# Side-chain mutations in a minibinder against NADH-quinone oxidoreductase subunit C

The site on bacterial NADH-quinone oxidoreductase subunit C mixes aromatic and aliphatic side chains with charges of both signs. A binder has to cover the nonpolar surface while leaving each charged group a partner or access to water. All structures and outcomes described here are computed, and none has been checked by experiment.

Target sequence: MSEHGILEGLSGPPPTPAVSRAATADLSALAERLGERLLASDDGAGRREPTGLVDRAAIVEAARFLKEARGYQFLRSVTAVDYLGSEPRFQVVYHFTAIPAAALAGDARASAADPTRLLCLKAPLPAEDPVIDTLTGLYPTANWHERETYDLFGIEFAGHPDLRRILLPNDYEGFPLRKDHPQKYEEIAFSFNQDEVYASKPFAKE

Starting 70-residue minibinder: SQSEKEFKEIEELAKNPTQENGEKLLELAKKTKDYDVAGRALSVVVRKFKGVDERIIYQLLITIDEKAKQ

Modelled complex:
């Protein structure tokens, strides 16, 4: 079991209890599919999205199951958390969403009967080998999400068709959201023109 | 370049994560010819625009999927 709680590091407003409960069944179905490769799970207790901790080797199978068997047609985000001082050091954090056709069409009555579902998967990565297979074969948005995660944390997505920096300059040294990345007043990542530089700090500069 | 202007527009809009600016980011993602600009708009809205109508995010996801098929 990870020494960090499964729901630790999740951000944004929690989903409604109905959205959370609907995704619980999907997490249970994934657990049956993955067996021991689902290392841990937490149904969120109506306060957060259901979340599973998945062996990195199973991430593509997990994502395919969610997409093809459970209707999670969109990968909303990919990010990471650096648990410097712990091993495995990194977790990649994926948010998948299942959006019923009626919700996409704006039909509030149908949306209440078949709510949007949000589910989180986390995959721990070792400090010395922070690599996981790409989801770009399943989700077009993975292309950009994975490049941003690589750019900020140095996590490699094996098989990504064009894994290179998108937020930081190509010659930027290091990965600024790693907790052991040096931080200096003068260096605020780029130049000493702070107005222009703050746009490039990890999304706080955006 | 046009893409550089679009990235700067995203950065400027992200300074005030309002519903109106989320809608402008969606429109930028729809009109841009640069897939990286569209992907950046999605990432900014998801990470920084916590109070916007979730349908903006849904439309961004659809938009990027459509561009990827082109």
């Amino acid at each position: 079991m990870s020494e960090h709680g499964i729901l630790e590091g999740l951000s944004g407003p929690p989903p409604t209890p109905a959205v959370s409960r609907a995704a619980t069944a999907d997490l249970s179905a994934l657990a049956e599919r993955l067996g021991e490769r689902l290392l841990a799970s937490d149904d969120g207790a109506g306060r957060r999205e259901p979340t599973g901790l998945v062996d990195r080797a199973a991430i593509v199978e997990a994502a395919r199951f969610l997409k093809e068997a459970r209707g999670y047609q969109f990968l909303r985000s990919v990010t990471a958390v650096d648990y410097l001082g712990s091993e495995p050091r990194f977790q990649v954090v994926y948010h998948f969403t299942a959006i019923p056709a009626a919700a996409l069409a704006g039909d509030a009555r149908a949306s209440a009967a078949d709510p949007t579902r949000l589910l989180c998967l986390k995959a721990p990565l070792p400090a010395e080998d922070p690599v996981i297979d790409t989801l770009t074969g399943l989700y077009p948005t993975a292309n950009w999400h994975e490049r941003e995660t690589y750019d900020l944390f140095g996590i490699e997505f094996a098989g990504h068709p064009d894994l290179r920096r998108i937020l930081l300059p190509n010659d930027y040294e290091g990965f600024p959201l790693r907790k052991d990345h040096p931080q200096k007043y003068e260096e605020i990542a780029f130049s000493f023109n702070q107005d222009e530089v703050y746009a490039s700090k990890p999304f706080a500069k955006e | 370049s046009q893409s550089e202007k679009e990235f700067k527009e995203i950065e400027e809009l992200a300074k005030n994560p309002t519903q109106e600016n989320g809608e402008k980011l969606l429109e930028l993602a729809k009109k841009t010819k640069d897939y990286d600009v569209a992907g950046r708009a999605l990432s900014v809205v998801v990470r920084k625009f916590k109070g916007v109508d979730e349908r903006i995010i849904y439309q961004l996801l659809i938009t990027i999927d459509e561009k990827a098929k082109q």

The binder meets the target with its third and fourth helices. On helix 3, Tyr35 and Asp36 lie against target Trp144, while Ser43 and Arg47 engage target Glu148. On helix 4, Glu54 pairs with target Arg76, and Tyr58, Leu61, Ile62 and Ile64 cover a surface that includes target Ile99, Leu104, Phe74 and Thr141. Each step applies its mutations to the best design so far.

Step 1. With glutamate 54 to glutamine and tyrosine 58 to valine, the predicted interaction suffers greatly. On binder helix 4, Glu54 forms a salt bridge with target Arg76, which neutral glutamine only grazes. Valine keeps the tyrosine's contact with target Ile99 but loses Leu104 and the hydrogen bond to Thr116, and the binder shifts. Lost charge and lost reach may both contribute, and the starting design stays.

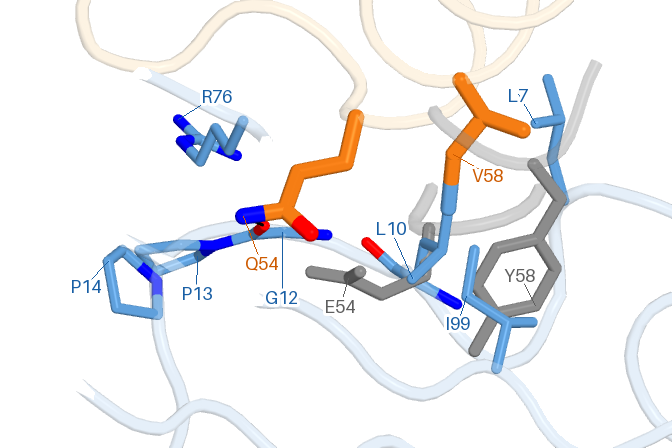
Tyrosine 58 to valine and glutamate 54 to glutamine near target Arg76 and Ile99, with old side chains gray, new ones orange and target residues blue. Only one of the repeated predictions is pictured each time, with dashes for its possible hydrogen bonds; the text goes by what most predictions agree on, which may be fewer bonds.

Step 2. The expected consequence of arginine 55 to asparagine and leucine 61 to valine is weakened binding. On helix 4, binder Arg55 only brushes target Ala103 and Gly106, and asparagine makes no lasting contact. Valine still touches target Phe74, but the binder repositions, possibly because a shorter, β-branched side chain fits less well than leucine. Neither mutation is kept.

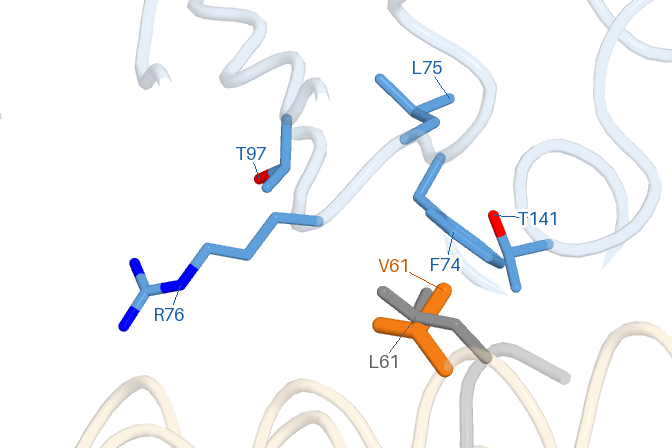
Leucine 61 to valine beside target Phe74, Leu75 and Arg76.

Step 3. For arginine 40 to histidine and aspartate 65 to proline, the computed result is weaker binding. Histidine, on helix 3, retains the contact with target Leu167 and adds Phe192. Proline rests on target Pro140 as aspartate does, but the binder moves and its Ala68 leaves that residue. Proline lacks a backbone amide hydrogen and may distort the end of helix 4. The pair is discarded.

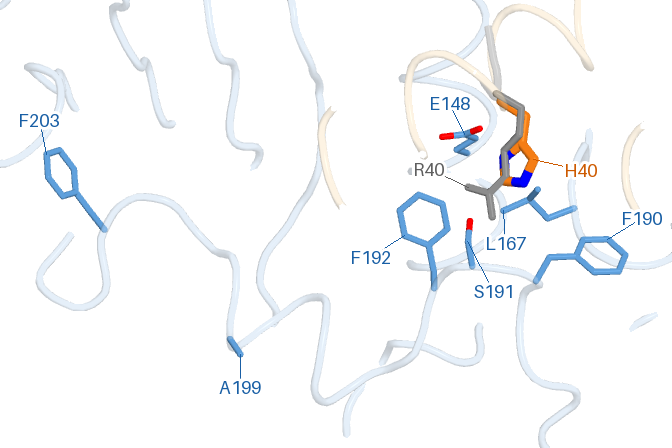
Arginine 40 to histidine near target Glu148, Leu167 and Phe192.

Step 4. For glycine 22 to alanine and arginine 47 to lysine, the predicted binding outlook is positive. Lysine, on helix 3, preserves the salt bridge with target Glu148 and adds a hydrogen bond to the backbone of target Val78. In the adjusted pose, binder Tyr35 bonds to the backbone of target Pro140 and lies against Asn143. Binder position 22 has no stable target contact either way, though alanine may steady helix 2. The contributions cannot be separated, and both mutations are carried forward.

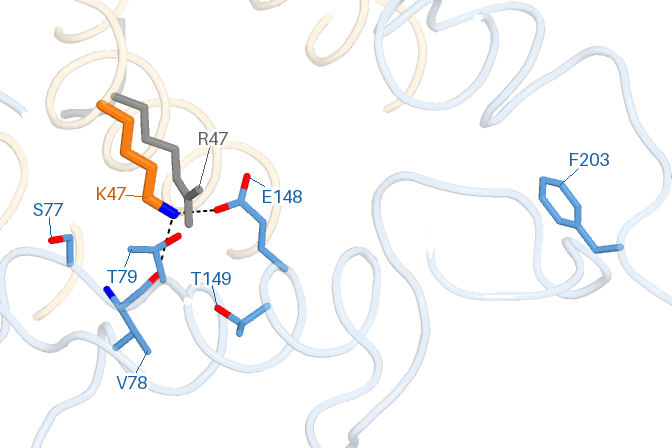
Arginine 47 to lysine among target Val78, Thr79 and Glu148.

Step 5. Relative to the best design so far, arginine 55 to asparagine with aspartate 65 to isoleucine is predicted to bind far worse. Beforehand, binder Asp65 lies against target Phe74 and Pro140, while binder Arg55 hardly reaches the target. The variant cannot be placed reliably, so there are no new contacts to explain the loss. It is set aside.

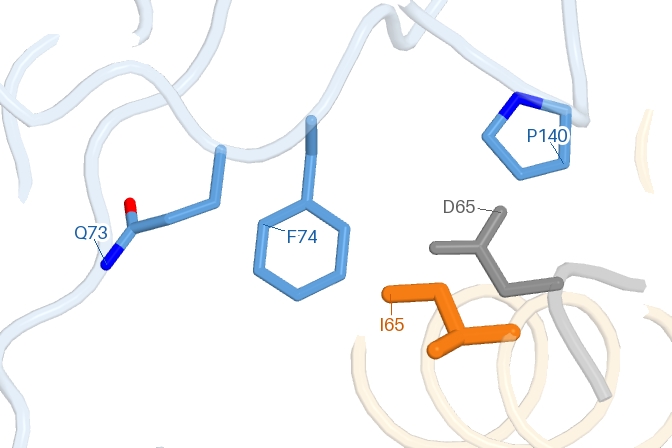
Aspartate 65 to isoleucine with target Gln73, Phe74 and Pro140.

Step 6. Tyrosine 35 to phenylalanine with isoleucine 64 to arginine strongly destabilizes the modelled complex. No dependable pose emerges. Phenylalanine lacks the hydroxyl that binder Tyr35 can offer the backbone of target Pro140, and arginine puts a long, charged side chain where binder Ile64 meets target Thr141. This step alone cannot apportion the loss, and both mutations are dropped.

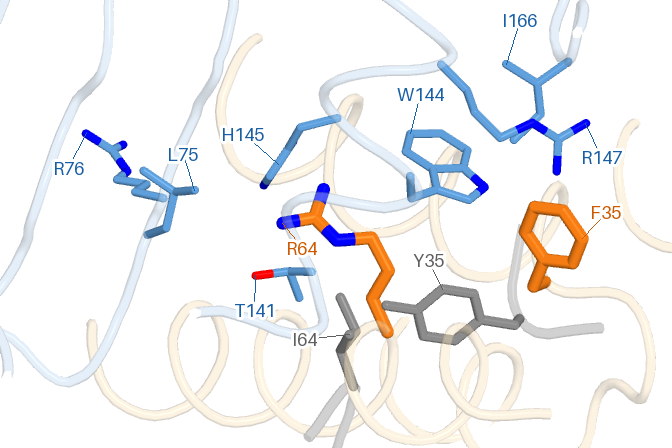
Isoleucine 64 to arginine and tyrosine 35 to phenylalanine around target Thr141, Trp144 and His145.

Step 7. The computed interaction suffers severely with leucine 61 to asparagine and aspartate 65 to leucine. Binder Asn61 still meets target Phe74, but offers the ring a polar amide in place of hydrocarbon. Binder Leu65 keeps target Pro140 and loses Phe74. As the pose changes, binder Tyr58 gains target Phe74 but gives up its hydrogen bond to Thr116, and binder Tyr35 loses its bond to target Pro140 and its contact with Asn143. Exchanging polar and nonpolar positions apparently unsettles both helices, and the variant is rejected.

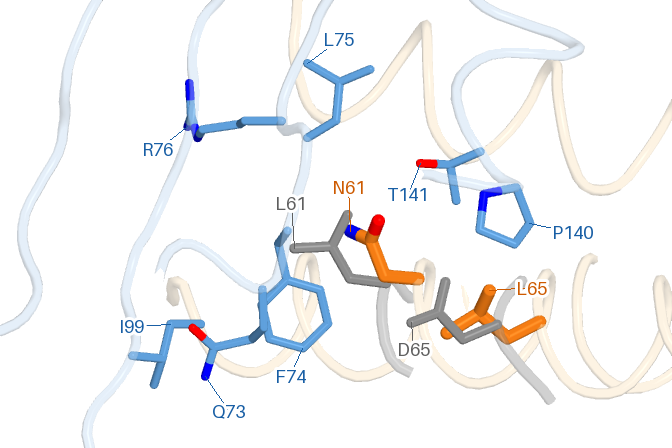
Leucine 61 to asparagine and aspartate 65 to leucine near target Phe74 and Pro140.

Step 8. The predicted consequence of lysine 47 to alanine and isoleucine 64 to valine is greatly weakened binding. The variant's position on the target is uncertain. Alanine cannot reproduce the lysine's bonds to target Glu148 and Val78, and valine offers less surface to target Thr141. Either truncation could be responsible, and neither is retained.

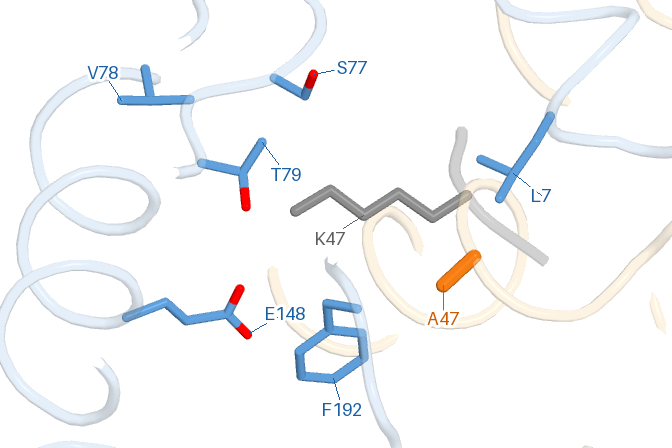
Lysine 47 to alanine beside target Val78 and Glu148.

Step 9. Phenylalanine 7 to alanine with aspartate 65 to asparagine gives tighter computed binding. Binder position 7, on helix 1, makes no persistent target contact in either form, and Asn65 keeps the aspartate's contacts with target Phe74 and Pro140. The binder shifts, its Asp36 leaving target Ile166 and its Arg40 leaving target Glu148 and Leu167. The contacts do not explain the gain, although a neutral amide may be cheaper than a carboxylate to shield from water. Both mutations join the best design so far.

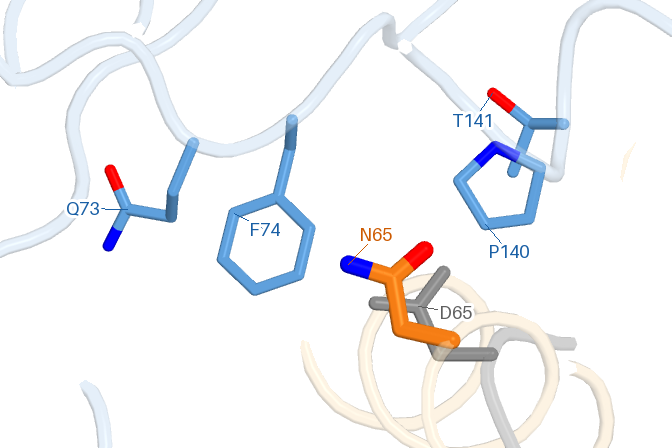
Aspartate 65 to asparagine near target Phe74, Pro140 and Thr141.

Step 10. For tyrosine 35 to isoleucine and tyrosine 58 to isoleucine, the modelled binding outlook is strongly negative. Binder position 35 trades target Pro140 and Asn143 for Trp144, while position 58 stays on target Ile99. The binder moves, and its Ile64 also loses target Pro140. Branched aliphatic side chains probably lack the reach and flat face of the rings they replace, and both tyrosines stay.

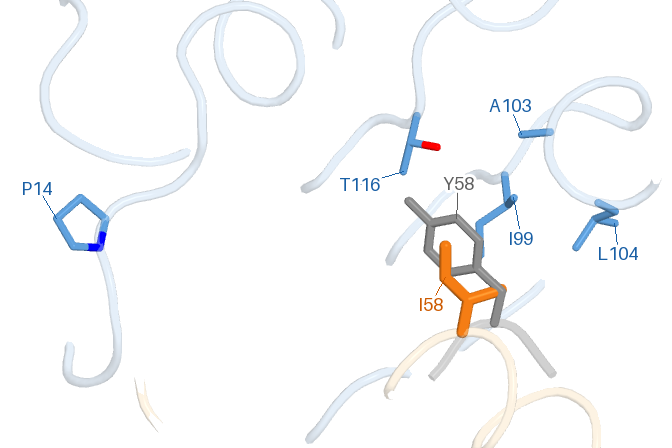
Tyrosine 58 to isoleucine among target Ile99, Leu104 and Thr116.

Step 11. Compared with the best design so far, tyrosine 35 to glutamate with serine 43 to glutamine is expected to bind much worse. Binder Glu35 settles on target Trp144 instead of Pro140 and Asn143. Binder Gln43 replaces the serine's hydrogen bond to target Glu148 with one to the Trp144 backbone, and lies against both residues. Neighboring binder Asp36 and Arg40 also rearrange their contacts, suggesting that helix 3 sits less favorably despite its new hydrogen bonds. Neither mutation is adopted.

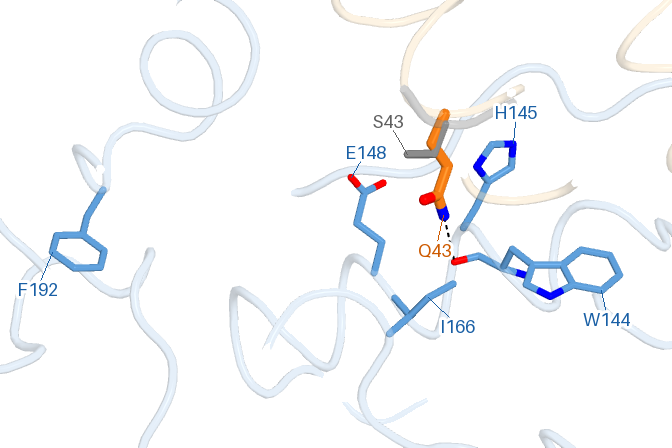
Serine 43 to glutamine with target Trp144, His145 and Glu148.

Step 12. Tyrosine 35 to phenylalanine with aspartate 36 to asparagine stabilizes the predicted complex. Binder Phe35 gives up the hydrogen bond but lies against target Pro140 and Asn143. Binder Asn36 stays on target Trp144 without the aspartate's salt bridges to target Arg147 and Arg164. These polar bonds may not repay the cost of removing water from the groups that form them. The result also points to binder Arg64 as the likelier liability in step 6. Both new mutations are carried forward.

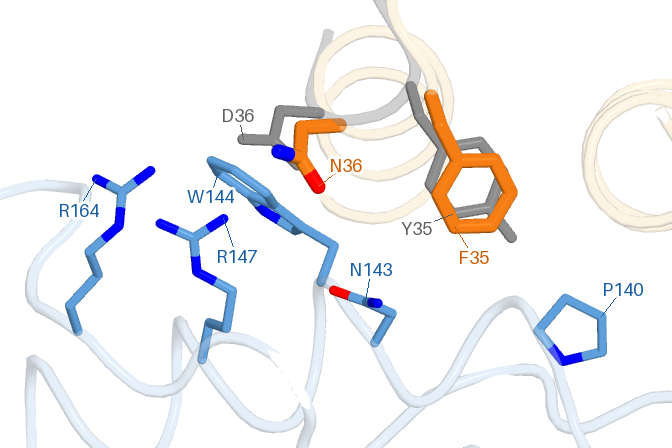
Aspartate 36 to asparagine and tyrosine 35 to phenylalanine near target Pro140, Asn143, Trp144, Arg147 and Arg164.

Step 13. With leucine 42 to phenylalanine and arginine 55 to tyrosine, the modelled interaction suffers heavily. On helix 3, binder Phe42 adds target His145 to the leucine's contact with Thr141, and binder Tyr55 rests on target Gly106, which arginine only skims. However, binder Phe35 loses target Pro140 and binder Val46 loses target Arg76. The rings seem to gain local contact by displacing the binder, and the pair is dropped.

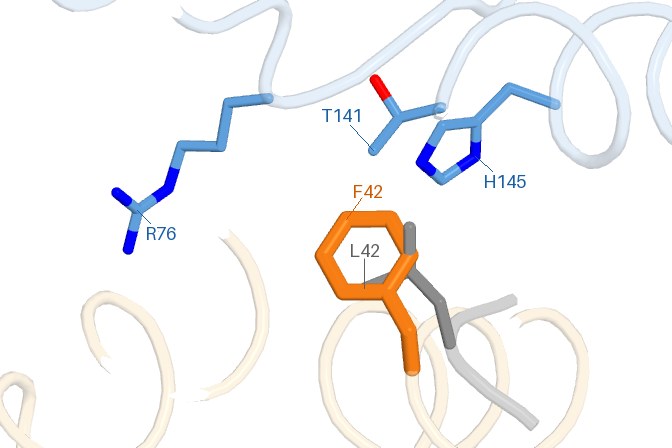
Leucine 42 to phenylalanine beside target Arg76, Thr141 and His145.

Step 14. The computed consequence of phenylalanine 35 to threonine and arginine 40 to valine is much weaker binding. Binder Thr35 leaves target Pro140 and Asn143 for Trp144, while binder position 40 moves from target Trp144 to Ile166. Threonine thus behaves like isoleucine and glutamate at position 35, which suggests that an aromatic ring helps hold this end of helix 3 in place. The best design so far is unchanged.

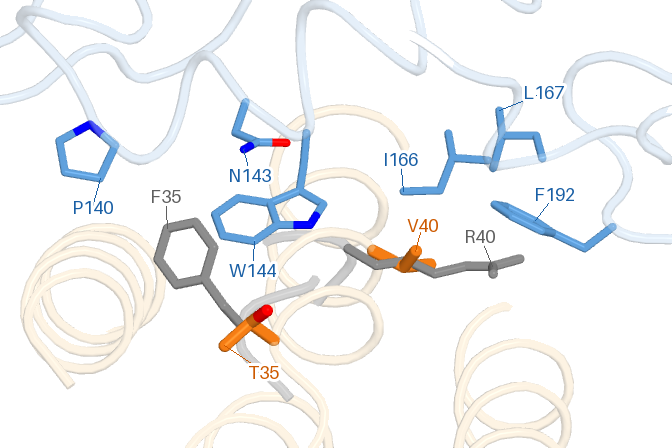
Arginine 40 to valine and phenylalanine 35 to threonine around target Pro140, Trp144 and Ile166.

Step 15. For glutamate 54 to aspartate and isoleucine 64 to glutamate, far weaker binding is computed. Without a trustworthy pose, only the old contacts offer clues. Aspartate keeps the charge that pairs with target Arg76 but has less reach, and glutamate brings a charge to where isoleucine covers target Pro140 and Thr141. Neither mutation is kept.

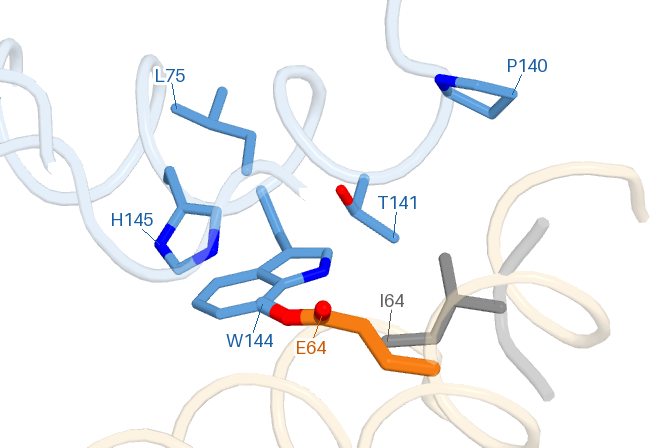
Isoleucine 64 to glutamate near target Pro140, Thr141 and Trp144.

Step 16. For glutamate 11 to lysine and glycine 39 to alanine, the predicted binding outlook is sharply negative. The variant has no well-defined placement. Binder Glu11, on helix 1, makes no regular target contact, while binder Gly39, on helix 3, just reaches target Trp144. An added methyl group might crowd that ring, but an effect of the charge reversal cannot be excluded. Both mutations are discarded.

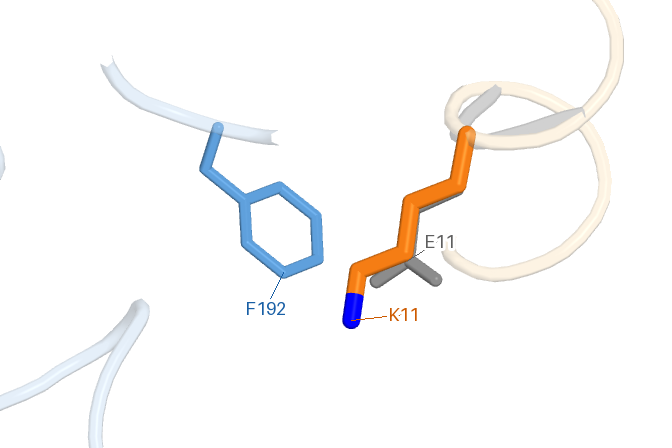
Glutamate 11 to lysine with target Phe192, the variant being overlaid on the earlier design's pose.

Step 17. Against the best design so far, asparagine 36 to aspartate with valine 46 to aspartate is predicted to bind far worse. Binder Asp36 regains salt bridges with target Arg147 and Arg164 but leaves Trp144. Binder Asp46, also on helix 3, turns the valine's packing against target Arg76 into a salt bridge. The binder shifts, however, breaking the hydrogen bonds from its Lys47 to target Val78 and from its Tyr58 to target Thr116. The added ion pairs appear not to offset those losses and the cost of burying charge, and the variant is rejected.

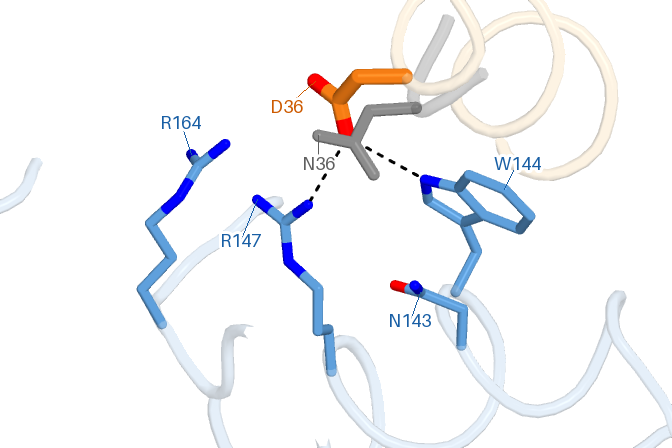
Asparagine 36 to aspartate among target Trp144, Arg147 and Arg164.

The best design overall is that of step 12, which has a confidently modelled interface and is predicted to bind far better than the start. It carries phenylalanine 7 to alanine, glycine 22 to alanine, tyrosine 35 to phenylalanine, aspartate 36 to asparagine, arginine 47 to lysine and aspartate 65 to asparagine.

Final sequence: SQSEKEAKEIEELAKNPTQENAEKLLELAKKTKDFNVAGRALSVVVKKFKGVDERIIYQLLITINEKAKQ

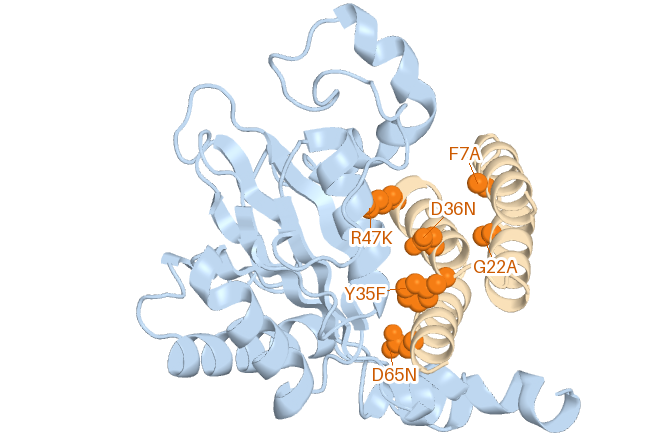
The whole final complex, with the target pale blue, the binder pale orange and side chains that differ from the start as orange spheres.

Because the mutations come in pairs, the preferences at single positions remain inferences. On binder helix 3, the predictions favor an aromatic ring at 35 against target Pro140 and Asn143, a neutral amide at 36 on target Trp144, and little bulk at 39. They also favor moderate hydrophobic side chains at 42 and 46, serine at 43 for target Glu148, and lysine at 47 to link that glutamate with the target's Val78 backbone. On binder helix 4, they favor glutamate at 54 for target Arg76, tyrosine at 58 for target Ile99, Leu104 and Thr116, leucine at 61 for target Phe74, isoleucine at 64 for target Pro140 and Thr141, and asparagine at 65.

The predictions disfavor removing the rings at binder positions 35 and 58, shortening 61 or 64 or making them polar, and placing proline or an aliphatic residue at 65. Extra contacts and salt bridges are not in themselves a gain. The modelled target prefers closely fitted nonpolar side chains, neutral amides beside its Trp144 and Pro140, and charged partners for its Arg76 and Glu148.